Antibody binding to the protein F1RD40

The target, UniProt F1RD40: FNISVQSGYEAISQELCVVTCLKDLTSVVDIKTSSRPAMIGSLTDGSTETFWESGDEDKNKTKSITISCVKGINASYVSVHVDNSRDIGNKVTSMIFLCGKAVEDLCRIKQIDLDSRHMGWVTSELPGGDHHVIKIELKGPENTLRVRQVKVLGWKEGESIKIAGQISASVAQQKNCEA

The starting antibody Fv: VH: QVQLVQSGAEVKKPGASVKVSCKASGYTFTDYDINWVRQATGQGLEWMGWMNPYSGDTYYAQKFQGRVTMTRNTSISTAYMELSSLRSEDTAVYYCAREGYDWNYFDYWGQGTTVTVSS VL: QSVLTQPPSVSAAPGQKVTISCSGSSSNIGDNYVSWYQQLPGTAPKLLIYDNNKRPSGIPDRFSGSKSGTSATLGITGLQTGDEADYYCGTWDSSLSAGYVFGGGTKLTVL

Computed backbone of the complex, before any changes:
Amino acid sequence: FNISVQSGYEAISQELCVVTCLKDLTSVVDIKTSSRPAMIGSLTDGSTETFWESGDEDKNKTKSITISCVKGINASYVSVHVDNSRDIGNKVTSMIFLCGKAVEDLCRIKQIDLDSRHMGWVTSELPGGDHHVIKIELKGPENTLRVRQVKVLGWKEGESIKIAGQISASVAQQKNCEA
Amino acid sequence: QVQLVQSGAEVKKPGASVKVSCKASGYTFTDYDINWVRQATGQGLEWMGWMNPYSGDTYYAQKFQGRVTMTRNTSISTAYMELSSLRSEDTAVYYCAREGYDWNYFDYWGQGTTVTVSS
Amino acid sequence: QSVLTQPPSVSAAPGQKVTISCSGSSSNIGDNYVSWYQQLPGTAPKLLIYDNNKRPSGIPDRFSGSKSGTSATLGITGLQTGDEADYYCGTWDSSLSAGYVFGGGTKLTVL
């Protein structure tokens, strides 16, 4: 994980961070892109050197990444890595984060605007509750755009919750949970 | 209970035009693209184009460019496909189909409208 | 433009398994999501599989889809006489004359 993931941990209260370690759930969620599904592996391979690039299968629809969680998977944060400094003809200048029970029943969480030179992670905290679908709508000035990584942090139901006053937060700076 | 109900069968002469309607119910009409697909007797499916009911934007298959017009009336949740300069090879069943919200697939189809072009 | 190739027909006995292939190119099956449609005699097509391998609500899990390279496959297990129909693959084609394309269709006969 990157600085954005660590910053997400730091945004959570120290007590919650210590007792409810967030895990990388990216490998256990379903990821759909609006186009070019053959490139989805570039979003989840752990490399910011590979990319997913949107295609004309999008038509004139909004370009997007949709994440679906099976029962028992609870996403707390979603992070997206873009590199507008390298992806000059494929920039992402706006992200809208949505969640809900189904793709046709999503509520907007927030919009994050990015400058034309942004390089790095963009992270949204997800509201608590019973949501199974997260959608990230992507906008940029060009006909196509690129995203280099996606990460999902959260927990699986049935995993132990333990209040551990003795657990150090030193693994990620000074204020993170341990595995 | 998404439903697409199409207008009735049509018999036309070569050179005429036909306009097929497709009334949607059970969902928010403007949230989903409508596609048109035809099928000649004993033949496969042939995609004709899509129309976005929110914006009115269209995209037509190259074969039909210049002969097809897809429109809608959002106040009555109805899509239309008009095909002009009809020929005998345009004899087919014409379907409207709703495209899935985020995906290029057709999740609900109308019952079909038979158009017969004969002299 | 590109053509999705399906076998014209397949057959198998009740209770058996059958697969239906759909061959295309990098500009269609290779790059884009594949769907499968069932058309019972005298009826409109019905969505069977979307996003390569997902089933809409109401489609039993004996129907499955997969994709490898530029080919897609529909699998049907536990064949029933009611499965006798025409089956079409479909996908977006990103070639010069971009648009949606269907395979030629496969007639399934349950013997």

Antibody residues carry the prefix H: (heavy) or L: (light) and are numbered sequentially along each chain; target residues have no prefix. The site centred on two charged stretches, Asp30 to Pro37 and Asp56 to Lys61, with hydrophobic Val103 nearby. All structures and effects on binding were computed rather than measured. Each step mutated the baseline, the best design so far, and only improvements were carried forward.

Step 1. H:Y101W, H:W103Y and L:L96Y came first. In CDR-H3, H:Tyr101 had rested on Val103 and H:Trp103 had grazed Lys32 and Lys61; L:Leu96 had no stable contact. The change was predicted to be neutral for binding. H:Trp101 and H:Tyr103 hydrogen-bonded to the backbones of Val103 and Thr62 respectively, without evident net benefit.

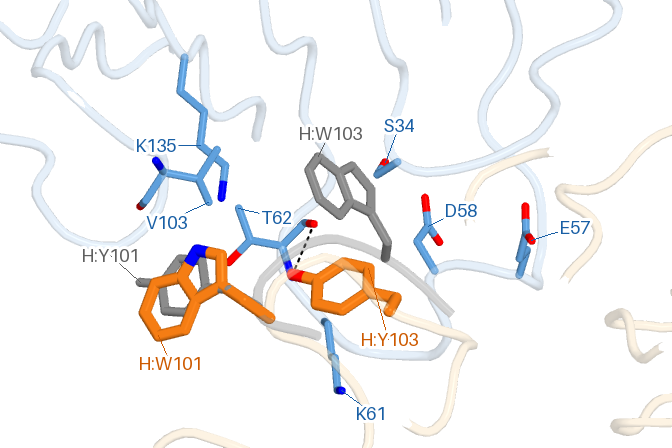
H:W103Y and H:Y101W near Ser34, Lys61, Thr62 and Val103, with old side chains gray, new ones orange and target residues blue. Throughout, dashed lines are the polar contacts of just the one model drawn; the text counts only contacts that most of the models share.

Step 2. H:Y101W and H:W103Y returned with H:Y105H, replacing a tyrosine that had brushed Lys32. Against the baseline, modelled binding was better, and all three were kept. H:Trp101 lay on Val103, while H:Tyr103 met Ser34, Lys61 and the Thr62 backbone. H:His105 had no lasting partner, so the contacts did not explain the difference from step 1.

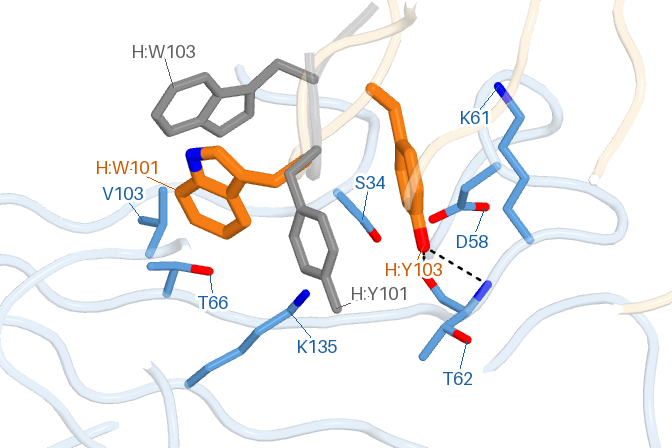
H:W103Y and H:Y101W with Ser34, Lys61, Thr62 and Val103.

Step 3. H:Y59H in CDR-H2 joined H:G100D and H:H105Y in CDR-H3, all at positions without stable target contacts. Predicted affinity showed no real departure from the baseline. H:Asp100 made a backbone hydrogen bond with Lys61 and salt bridges rearranged, but H:Trp101 left Val103, so gains and losses may have cancelled.

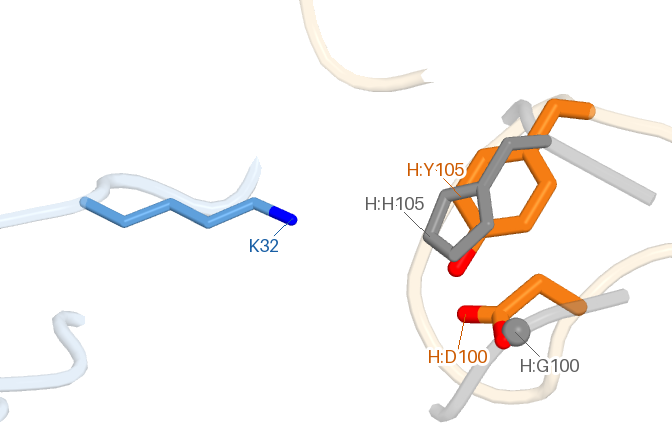
H:G100D and H:H105Y with Lys32.

Step 4. H:D57S, H:G100A and H:H105Y replaced residues that had no steady partners in this baseline. With these mutations, the prediction was severely compromised binding. H:Ser57 only grazed Asn60, and H:Tyr105 Lys32. H:Asp57 had hydrogen-bonded to Asn60 in the starting model, so its loss may have mattered, but no mutation was isolated.

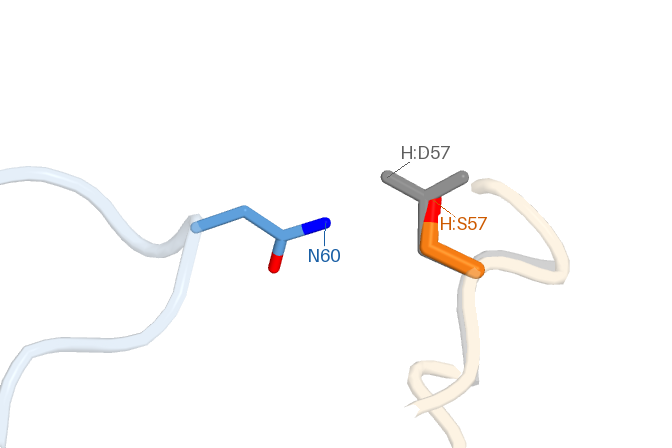
H:D57S with Asn60.

Step 5. H:Y54N in CDR-H2 and H:H105W also altered residues lacking regular contact. They made computed binding essentially no different. H:Asn54 found no partner and H:Trp105 merely brushed Lys32, suggesting that both were peripheral.

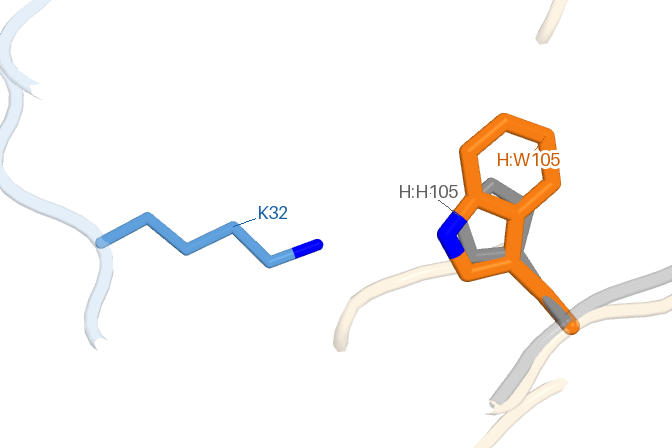
H:H105W with Lys32.

Step 6. H:D31S in CDR-H1, H:H105Y and L:S97E in CDR-L3 changed residues with no firm hold on the target. Predicted engagement of the target waned. The new side chains added little, while H:Asp102 lost its backbone hydrogen bond with Lys32 and L:Asn32 came off Glu57, so the cost may have been indirect.

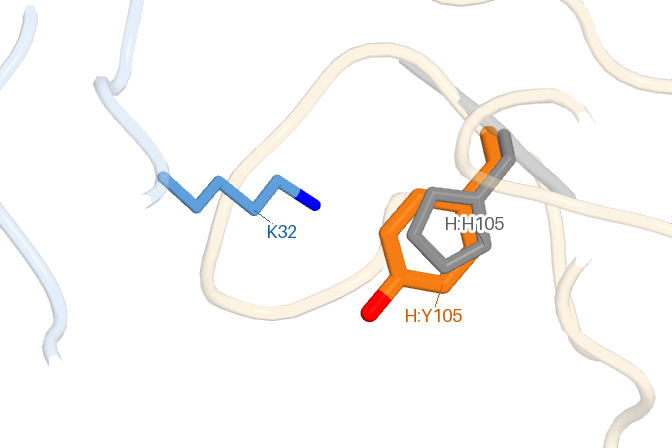
H:H105Y with Lys32.

Step 7. H:Y59W was paired with H:H105Y; neither old residue had touched the target consistently. The change was predicted to help binding and entered the baseline. Neither new ring made a stable contact, leaving the gain unexplained.

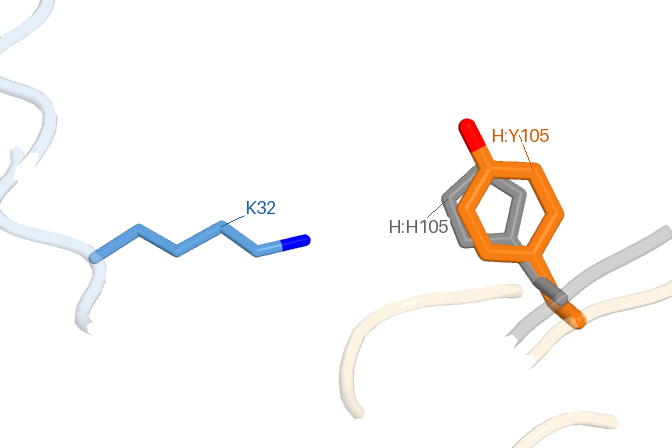
H:H105Y with Lys32.

Step 8. H:W59Y reverted a noncontacting residue, and H:Y103F removed the hydroxyl from a ring that now only skimmed Lys32 and Lys61. Compared with the baseline, modelled binding was far worse. H:Phe103 lay against Ser34 and Lys61, and L:Tyr33 lost its packing with Thr33. Phenylalanine cannot make tyrosine's side-chain hydrogen bonds, a plausible cost, but the reversion could also have been responsible.

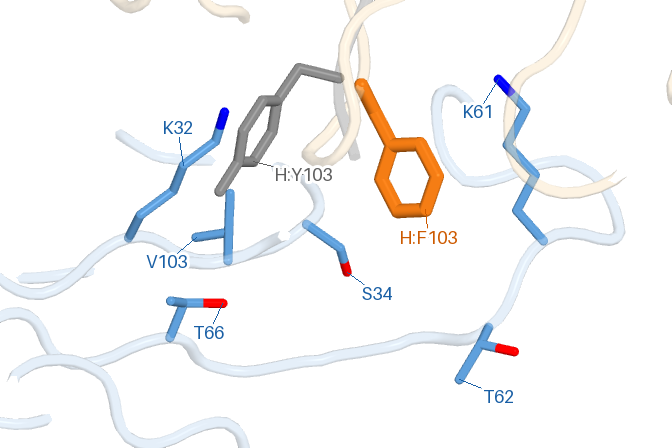
H:Y103F with Lys32, Ser34, Lys61 and Thr62.

Step 9. H:W59Y came with H:N104S and, in CDR-L1, L:D31Y. H:Asn104 had leaned on Glu57 and hydrogen-bonded to its backbone; L:Asp31 had grazed Arg36, Pro37 and Ala38. Predicted affinity declined steeply from the baseline. The antibody could not be placed reliably on the target, so no structural reason could be drawn.

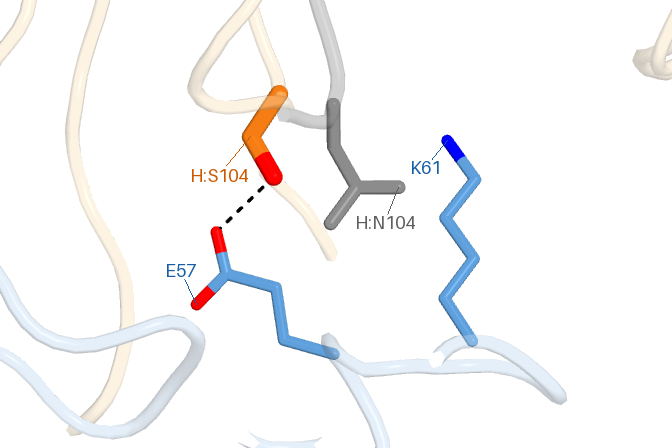
H:N104S with Glu57 and Lys61.

Step 10. H:W59Y, H:N104Q, L:N32K, L:S35R and L:Y100V were combined. Of the old residues, only H:Asn104 and L:Asn32 had held the target, both at Glu57. With all five made, binding was expected to improve, and they were kept. H:Gln104 hydrogen-bonded to the Ser34 backbone, and L:Lys32 formed salt bridges with Asp56 and Glu57 despite the positive Arg36 nearby. H:Asp33 also paired with Lys59, and L:Asp31 with Arg36. Better charge matching probably contributed, though no single mutation could be credited.

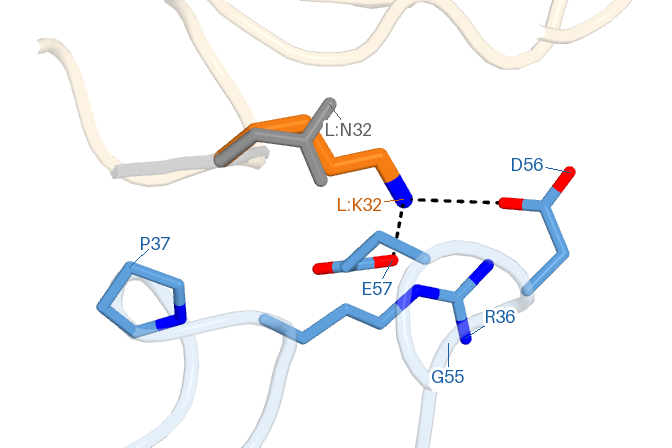
L:N32K with Arg36, Asp56 and Glu57.

Step 11. L:R35Y in CDR-L1 and L:D93H in CDR-L3 replaced charged residues without steady target partners. They left predicted binding about the same. Neither replacement engaged the target, which probably explained the tolerance, although H:Trp101 lost a contact with Glu104.

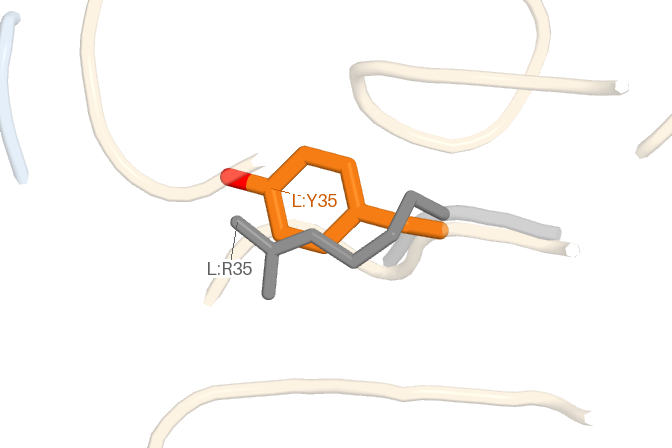
L:R35Y, with no target residue close enough to draw.

Step 12. H:D31S, H:N35H, H:W101L, H:Q104P and L:R35H came together. H:Trp101 had covered Val103 and Glu104 and bonded to the Val103 backbone; H:Gln104 had touched Ser34 and Glu57; the others had no stable contacts. Modelled engagement intensified, and all five were carried forward. H:Leu101 stayed on Val103 and H:Pro104 on Glu57, both without the old hydrogen bonds, while H:Tyr103 left Lys61 and hydrogen-bonded to Glu57. Proline restricts the backbone and may have settled CDR-H3, but its share was not isolated.

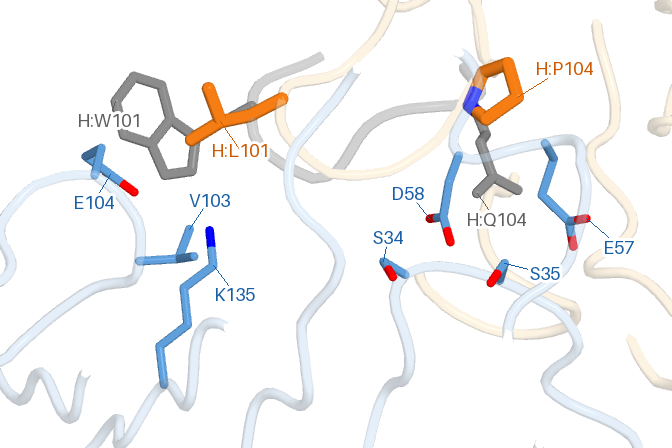
H:W101L and H:Q104P with Ser34, Glu57, Val103 and Glu104.

Step 13. H:S55R and L:S94R introduced arginines. H:Ser55 had brushed Asn60, and L:Ser94 in CDR-L3 had hydrogen-bonded to Asp56. The change was predicted to hurt binding slightly. H:Arg55 found no partner, and L:Arg94 gave up Asp56 and sat near Arg36, suggesting that a hydrogen bond had been traded for repulsion.

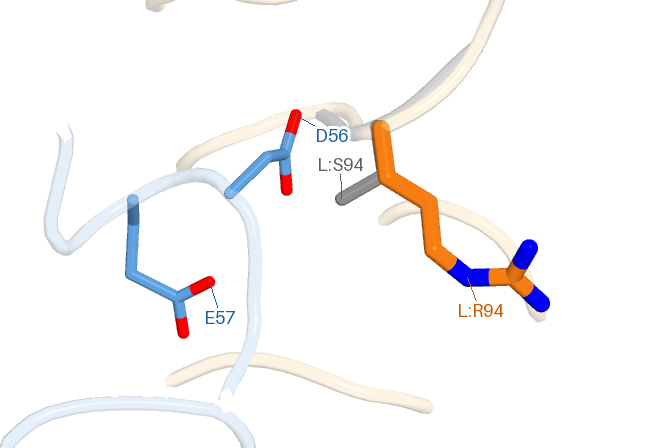
L:S94R with Asp56 and Glu57.

Step 14. H:E99Q was paired with L:Y33W. H:Glu99 in CDR-H3 had formed salt bridges with Lys59 and Lys61; L:Tyr33 had lain against Lys32 and Pro37 and bonded to the Thr33 backbone. Relative to the baseline, computed binding was far worse. H:Gln99 managed only a hydrogen bond to Lys61, and L:Trp33 reached Ile40 but lost the Thr33 bond. Neighbouring contacts with Lys59 and Asn60 also disappeared. Removing the charge probably loosened that loop, though either mutation could have contributed.

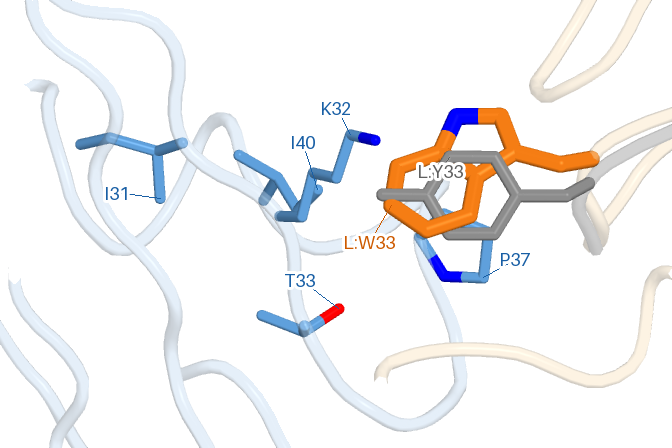
L:Y33W with Lys32, Thr33, Pro37 and Ile40.

Step 15. H:N52S in CDR-H2 accompanied H:L101F. H:Asn52 had hydrogen-bonded to Asn60, and H:Leu101 had touched Val103. Predicted affinity improved over the baseline, and both were kept. H:Ser52 let go of Asn60, but H:Phe101 nestled among Lys32, Thr66, Val103, Leu106 and Lys135 and made a backbone hydrogen bond with Lys32. H:Asp102 also bonded to Ser64. The ring plausibly suited this patch of nonpolar groups and lysine carbon chains.

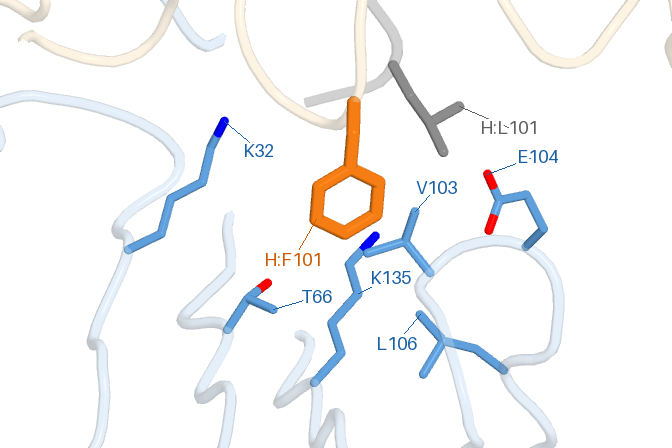
H:L101F with Lys32, Thr66, Val103, Leu106 and Lys135.

Step 16. L:D31N alone neutralised an aspartate that had formed a salt bridge with Arg36. With this mutation, binding was expected to be largely untouched. L:Asn31 rested on Ala38 instead, and L:Lys32 moved away from both Asp56 and the like-charged Arg36. Relieved repulsion may have offset the lost attractions.

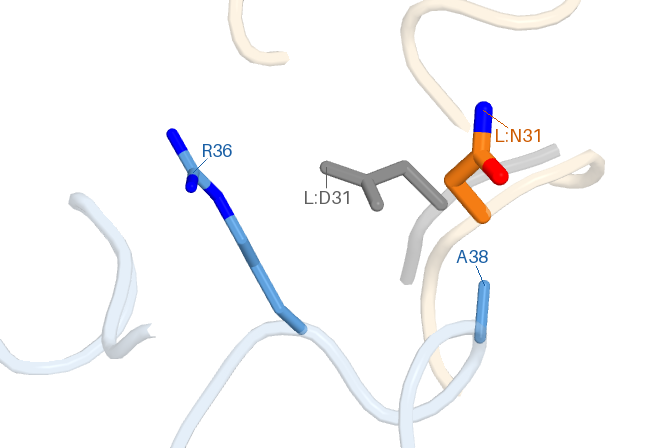
L:D31N with Arg36 and Ala38.

Step 17. H:E99Y came with L:W92Y in CDR-L3. H:Glu99 had paired with Lys59 and Lys61; L:Trp92 had spanned Asp56, Glu57 and Lys59 and hydrogen-bonded to Asp56. The mutations made predicted binding much weaker. H:Tyr99 only grazed Lys61, L:Tyr92 retained just Glu57, and other contacts with Lys59 and Asn60 fell away as in step 14. That repetition pointed to the lost charge, although the smaller light-chain ring may have added to the cost.

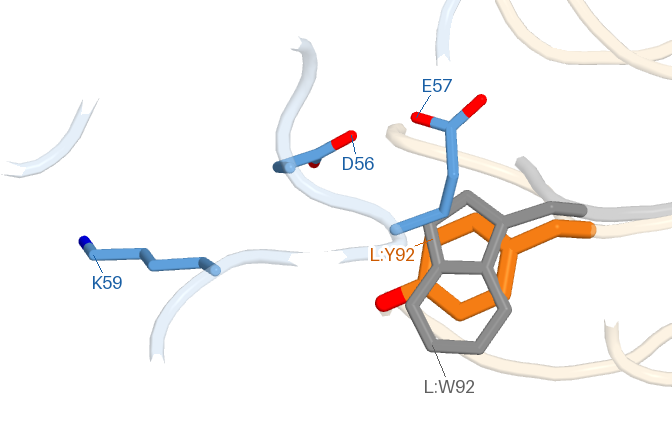
L:W92Y with Asp56, Glu57 and Lys59.

The best design overall came from step 15: VH: QVQLVQSGAEVKKPGASVKVSCKASGYTFTSYDIHWVRQATGQGLEWMGWMSPYSGDTYYAQKFQGRVTMTRNTSISTAYMELSSLRSEDTAVYYCAREGFDYPYFDYWGQGTTVTVSS VL: QSVLTQPPSVSAAPGQKVTISCSGSSSNIGDKYVHWYQQLPGTAPKLLIYDNNKRPSGIPDRFSGSKSGTSATLGITGLQTGDEADYYCGTWDSSLSAGVVFGGGTKLTVL

It carried H:D31S, H:N35H, H:N52S, H:Y101F, H:W103Y, H:N104P, L:N32K, L:S35H and L:Y100V. Its interface was modelled confidently, and its predicted binding was far better than at the start.

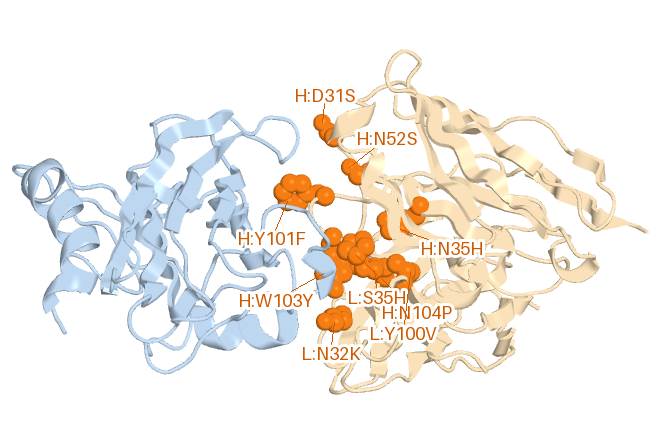
The final complex, with the target pale blue, the antibody pale orange and side chains that differ from the start as orange spheres.

The predictions favored a binder that matched this target's charges. Acidic H:Glu99 and H:Asp33 held the Lys59 to Lys61 loop, supported by H:Trp50 and H:Asp57. Basic L:Lys32, the broad ring of L:Trp92 and small, polar L:Ser94 met the Asp56 and Glu57 patch. L:Asp51 paired with Lys32, L:Lys54 with Asp30 and H:Asp102 with Lys135, while the charge of L:Asp31 appeared dispensable.

They also favored designs with phenylalanine at H:101 on the Val103 patch, proline at H:104 against Glu57, and tyrosines able to both pack and hydrogen-bond at H:103 and L:33. They argued most consistently against removing the acid at H:99, and mildly against arginine at L:94. Designs with serine at H:57 or H:104, phenylalanine at H:103, tryptophan at L:33 or tyrosine at L:92 also fared much worse, although each carried other mutations that could have shared the blame.